# Side-chain choices in a minibinder for a DUF1827 protein

The target was a DUF1827 domain-containing protein from Ligilactobacillus, and the sequence used may represent one domain of it. The site consisted mainly of β-strands, with adjoining loops and part of a helix.

Target sequence: MIQRELIASPVHFIKVYTLGNSKVVYKKKHDFSEIVISNKIRPITQKEIDFVKTKLLADKAADATVTAQGNLVEINLEN

Starting minibinder, 91 residues: HRRLLIVFFEVLDEAGGSLFEATLVLPADMDRREARRARRDLRRFRRAIDRGIRRLARRGVSPERLAQIRENAEQLFAMIEARIERQAAAQ

Backbone model:
Amino acid sequence: MIQRELIASPVHFIKVYTLGNSKVVYKKKHDFSEIVISNKIRPITQKEIDFVKTKLLADKAADATVTAQGNLVEINLEN
Amino acid sequence: HRRLLIVFFEVLDEAGGSLFEATLVLPADMDRREARRARRDLRRFRRAIDRGIRRLARRGVSPERLAQIRENAEQLFAMIEARIERQAAAQ
């Protein structure tokens, strides 16, 4: 279980994860959060999408919009 | 008080367990003096990640996975360097 990110101040963050062979970039700005999952050699699996939503968005996962384009998935959340 | 940019790099195994992590904290906006300090902090960040990668290599992580991890780290370093350079040039 990864620790929840709890920076409550008006900070921006960029978090990069290597999950197996996939890259996950999680950026948070003032009113918007974006997660991009990418893989150079294969499509992103639904299991990877679900894991990332649960791990990084937790209870907000249901409010996120997912756009998938094979080897690249964007997950967007308006804050 | 100044806004912060928190930069975080973490390598996870296939089960989602943490293998190593590193954190870099920068001013979200910085002047030239702060940019020089940020470059120094970035060097520390690179070294911490390099140590993590070497540790994984000693534990037998495949060369292919190590190469992917290193590529992801280098892309992040380049993005941070470009950000620092843009902000320093604006001064």

In the starting model, the binder's first strand paired with the target backbone from H12 to T18, while its second helix lay against neighbouring side chains. All structures and binding outcomes described here were computed, not measured. In each round, a script made replacements in the best design so far, called the reference, and only a superior variant was carried forward.

## Round 1: R3V/E10R

Binder loop residue R3 grazed target P10 and H12. E10, in the first strand, made backbone hydrogen bonds with target V16 and T18 and lay against Y17.

The double replacement was far inferior by the score. The binder could not be placed reliably on the target, and neither replacement could be blamed individually.

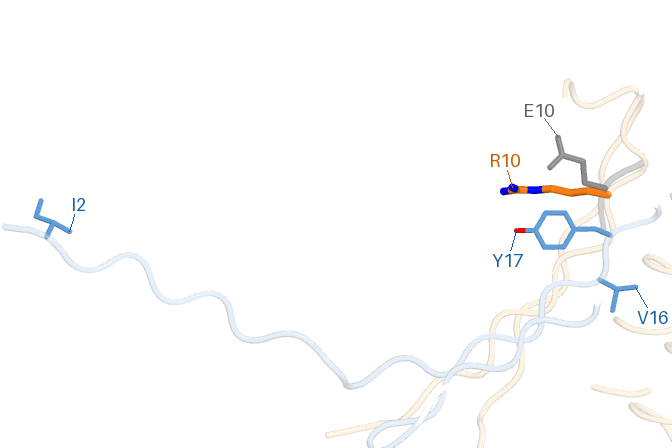
Binder replacement E10R is shown with the old side chain in gray, the new one in orange, and target I2, V16 and Y17 in blue. Throughout, dashed lines are the polar contacts of just the one model drawn; the text goes by what most predictions agree on, which may be fewer bonds.

## Round 2: F77I

F77, in the binder's second helix, had no persistent contact with the target.

The replacement was predicted to be harmless but brought no gain. Isoleucine made no lasting contact either, suggesting that this position outside the interface tolerated a smaller hydrophobic residue.

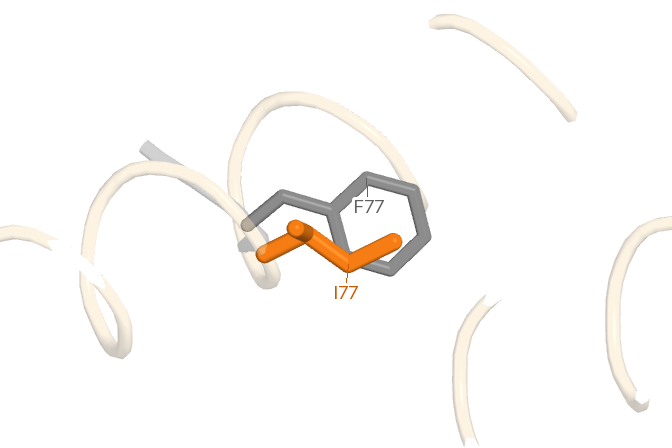
Binder replacement F77I is shown, with no target residue near enough to draw.

## Round 3: A28E/Q75D

Binder loop residue A28 lacked a stable target partner, whereas Q75, in the second helix, formed a hydrogen bond with target K23.

Predicted affinity increased, and the variant became the reference. E28 rested against target H12 and hydrogen-bonded to it, while D75 formed a salt bridge with K23. Either the added loop contact or the charge pairing could have helped, and this round did not separate them.

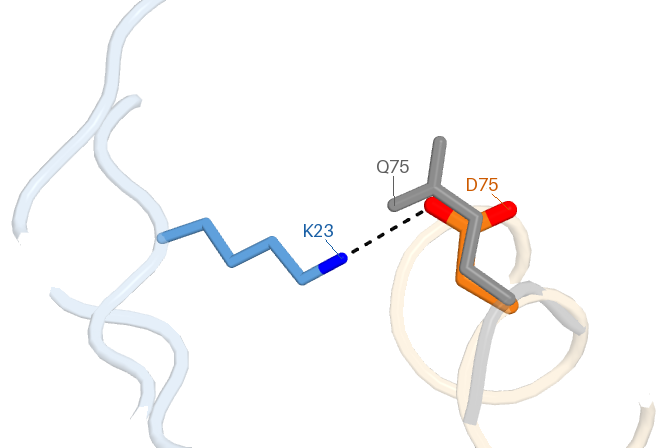
Binder replacement Q75D is shown beside target K23.

## Round 4: E28K

The binder's new E28, which touched and hydrogen-bonded to target H12, had its charge reversed.

Predicted affinity was essentially unchanged, and E28 stayed. Lysine made the same kinds of contact with H12, so the sign of the charge appeared unimportant here.

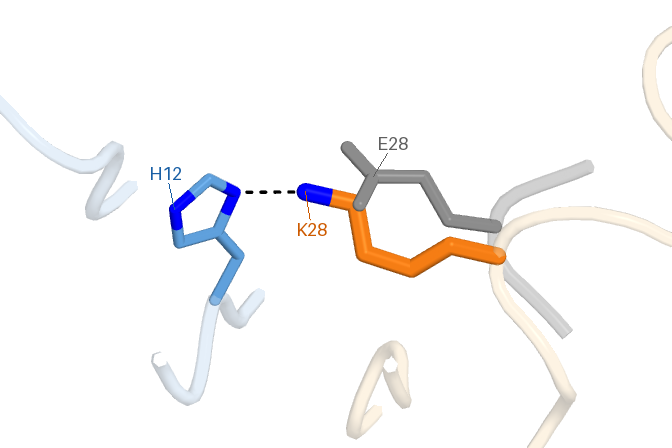
Binder replacement E28K is shown beside target H12.

## Round 5: E21G

E21 sat in the binder's second strand, with no consistent target contact.

The variant underperformed in silico. Glycine had no target partner either, so contacts did not explain the loss. Its flexibility may have destabilized the strand, or the lost negative charge may have mattered at a distance.

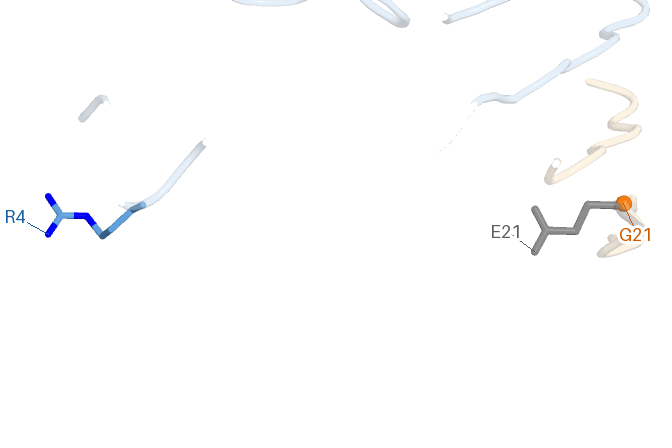
Binder replacement E21G is shown with target R4.

## Round 6: R3L

In the reference, binder loop residue R3 leaned against target P10.

Leucine was neither superior nor inferior by the score and was not retained. It preserved the P10 contact, which apparently did not require a positive charge.

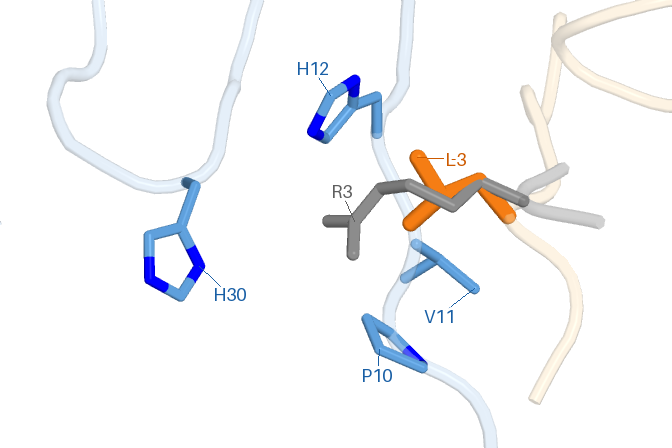
Binder replacement R3L is shown near target P10, V11, H12 and H30.

## Round 7: L12V

L12, in the binder's first strand, nestled against target Y17, F51 and K55 and made a backbone hydrogen bond with T18.

This conservative replacement was predicted to impair binding severely. Valine kept the backbone bond and touched target L19, but lost Y17, F51 and K55. It was probably too short to reach the aromatic rings and the lysine's hydrocarbon stem.

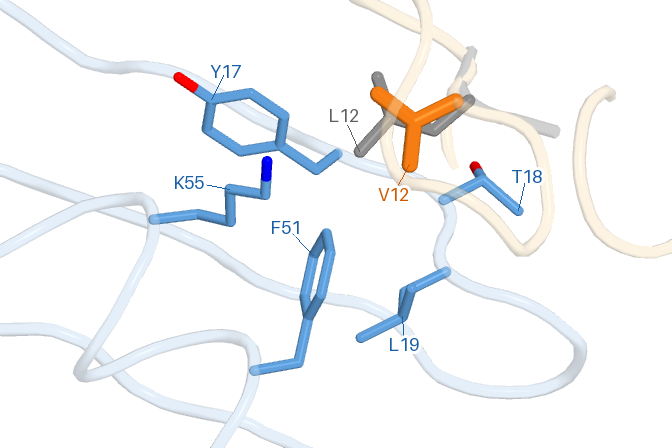
Binder replacement L12V is shown among target Y17, T18, L19, F51 and K55.

## Round 8: E28S

Binder E28, the loop residue that contacted and hydrogen-bonded to target H12, was shortened to serine.

The variant performed about as well as the reference in silico, and E28 remained. Serine made no stable target contact, so the H12 interaction seemed dispensable. By inference, Q75D was the likelier source of the gain in round 3.

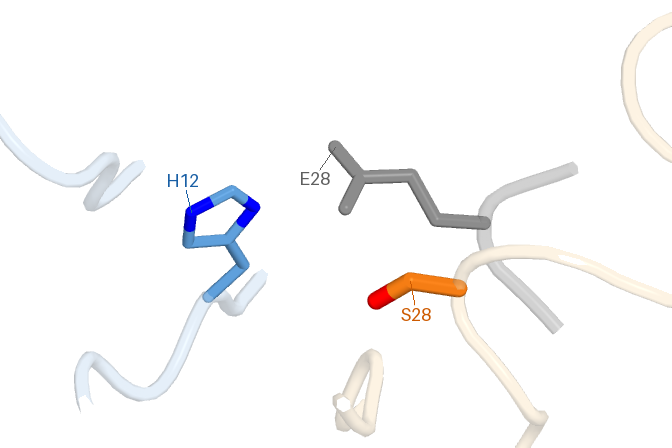
Binder replacement E28S is shown with target H12.

## Round 9: F8E

F8, in the binder's first strand, paired through its backbone with target I14 and V16, and its side chain lay against K15 and Y17.

Predicted affinity decreased. Glutamate kept the backbone bonds and the K15 contact, adding a salt bridge there, but no longer touched Y17. The new charge pair apparently did not repay the cost of placing a carboxylate here, close to binder E10.

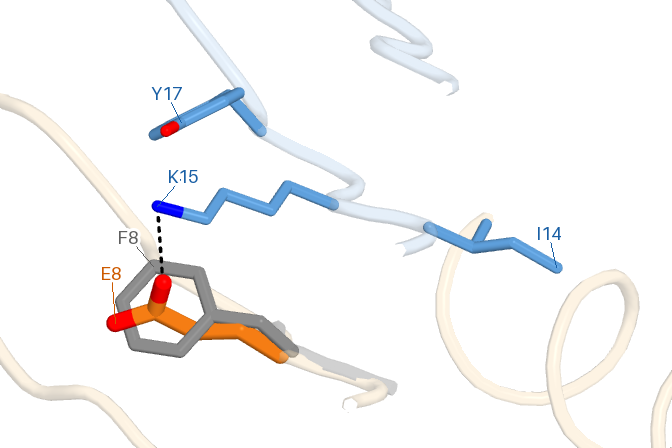
Binder replacement F8E is shown opposite target I14, K15 and Y17.

## Round 10: E10W/L12F

Two residues of the binder's first strand became aromatic. E10 had touched target Y17 and paired with the V16 and T18 backbone. L12 had contacted Y17, F51 and K55 and paired with T18.

Together the replacements were predicted to be very harmful, and no reliable bound arrangement emerged. The bulky rings may have crowded the strand pairing, although their separate effects were unknown.

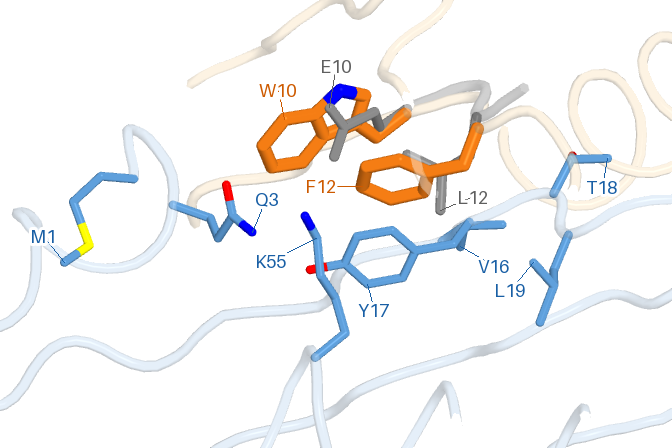
Binder replacements E10W/L12F are shown with target residues including V16, Y17, T18, L19 and K55.

## Round 11: E21L

Binder E21, still without a steady target partner in the second strand, was replaced with a hydrophobic residue.

The variant was inferior by the score. Leucine gained no target contact, and binder F8 lost its contact with target Y17. Since glycine and leucine both did worse, loss of the carboxylate was a better shared explanation than flexibility.

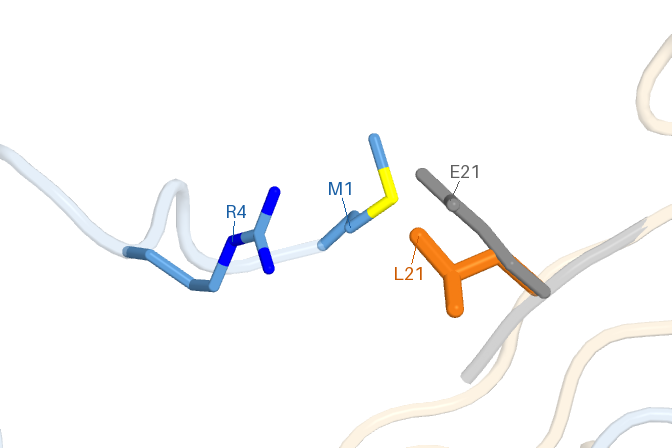
Binder replacement E21L is shown with target M1 and R4.

## Round 12: F8G

This replacement removed the side chain of binder F8, which rested on target K15 and Y17 while its backbone paired with I14 and V16.

The variant outperformed the reference in silico and took its place. The backbone pairing survived, binder E10 gained packing and a salt bridge with target K15, and binder E21 also reached that lysine. The ring had probably obstructed these glutamates, and clearing their path seemed worth more than its own contacts.

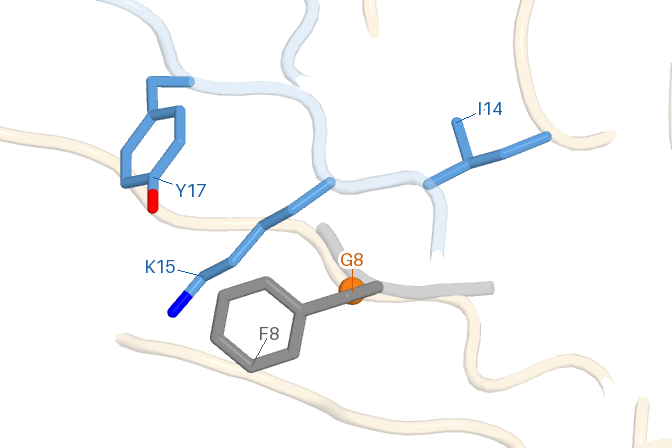
Binder replacement F8G is shown opposite target I14, K15 and Y17.

## Round 13: R83E

R83, in the binder's second helix, made no sustained target contact.

The charge reversal was predicted to be helpful and was carried forward. E83 had no direct partner either, and binder L5 lost its contact with target F13, so contacts did not account for the gain. A more negative binder may have better suited this lysine-rich site.

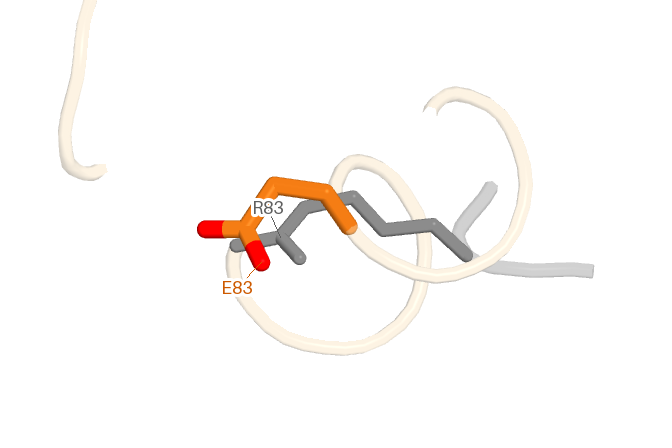
Binder replacement R83E is shown, with no target residue within drawing range.

## Round 14: G8E

Binder G8 contributed only backbone hydrogen bonds, to target I14 and V16.

Predicted affinity decreased sharply. E8 kept those bonds and formed a salt bridge with target K15, but binder E10 and E21 both lost theirs. Binder L5 regained target F13. As in round 9, a direct salt bridge from position 8 brought no net benefit, and here it seemed to displace a better arrangement around the lysine.

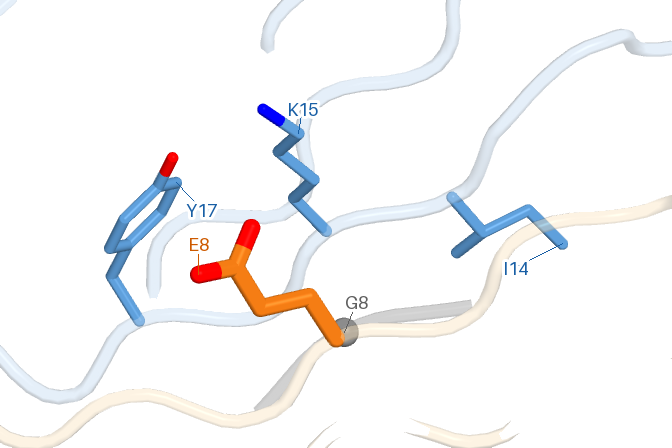
Binder replacement G8E is shown with target I14, K15 and Y17.

## Round 15: L12T

In this reference, binder L12 fitted against target Y17, L19, F51 and K55, with its backbone bonded to T18.

Threonine underperformed by a wide margin in silico. It kept the backbone bond and added a hydrogen bond to the T18 backbone, but lost the leucine's packing. As with valine, a short, β-branched side chain seemed unable to cover this largely nonpolar patch.

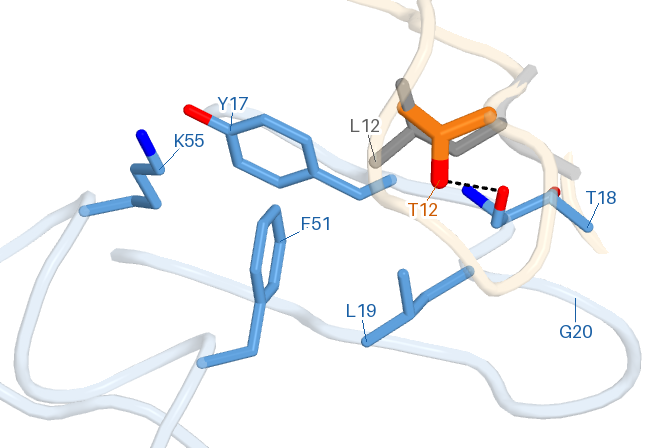
Binder replacement L12T is shown among target Y17, T18, L19, G20, F51 and K55.

## Round 16: E21V/M79F

Binder E21 now lay against target K15 in a salt bridge. M79, in the second helix, only brushed target V16, V25 and K27.

The pair was predicted to impair binding greatly. V21 had no lasting target contact, and binder E10 also lost its hold on K15, although F79 touched target I14 and binder L5 regained F13. Disruption around K15 was a plausible cause, consistent with earlier losses at position 21, but the effect of M79F was not isolated.

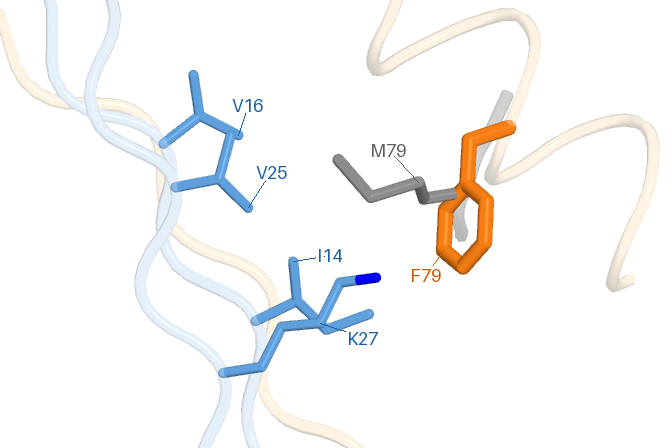
Binder replacement M79F is shown near target I14, V16, V25 and K27.

## Round 17: L5I

L5, in the binder's first strand, sat against target H12 and I14.

Its isomer was far inferior by the score. Isoleucine only skimmed target V11 and H12, and binder E28 no longer rested on H12. Moving the branch point nearer the backbone probably spoiled the fit despite similar size and hydrophobicity.

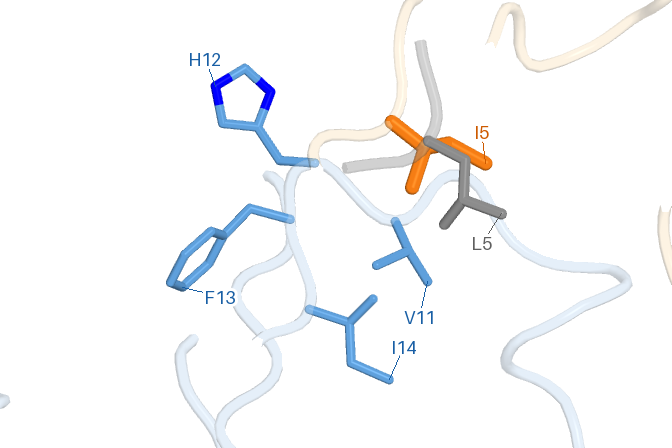
Binder replacement L5I is shown beside target V11, H12, F13 and I14.

## The final design and what the target favored

The best design was the reference established in round 13, carrying F8G/A28E/Q75D/R83E. It was far superior to the start by the score, and its interface was modelled with confidence.

Final sequence: HRRLLIVGFEVLDEAGGSLFEATLVLPEDMDRREARRARRDLRRFRRAIDRGIRRLARRGVSPERLAQIRENAEDLFAMIEAEIERQAAAQ

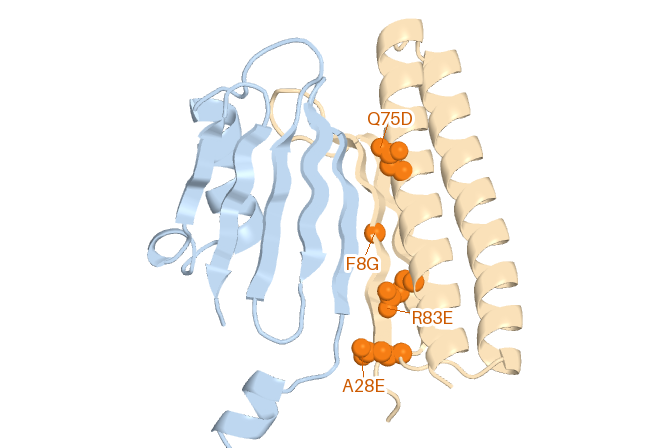
The final complex is shown with the target in pale blue, the binder in pale orange, and side chains that differ from the start as orange spheres.

The predictions favored an interface built on strand pairing, with binder positions 6, 8, 10 and 12 bonded to the backbone of target H12, I14, V16 and T18. Leucine was preferred at position 5, against target H12 and I14, and at position 12, against Y17, L19, F51 and K55. Between them, glycine was the best residue tried at position 8, apparently leaving room for binder E10 and E21 to share target K15.

Along the binder's second helix, the favored model placed acidic E71 and D75 against target K40 and K23. Binder N72 hydrogen-bonded to target T18, while hydrophobic I69 covered T18, and L76 joined strand residue F9 on target V16. Glutamate was preferred to arginine at binder position 83, whereas positions 3, 28 and 77 tolerated the single replacements tried.

The predictions argued against β-branched residues at binder positions 5 and 12, against removing the carboxylate at 21, and against a ring or a competing glutamate at 8. Arginine or tryptophan at 10 and phenylalanine at 12 also looked risky, though they were tested only in double replacements. Overall, the models favored closely fitted leucines on a paired strand, with acidic side chains given clear access to the target's lysines.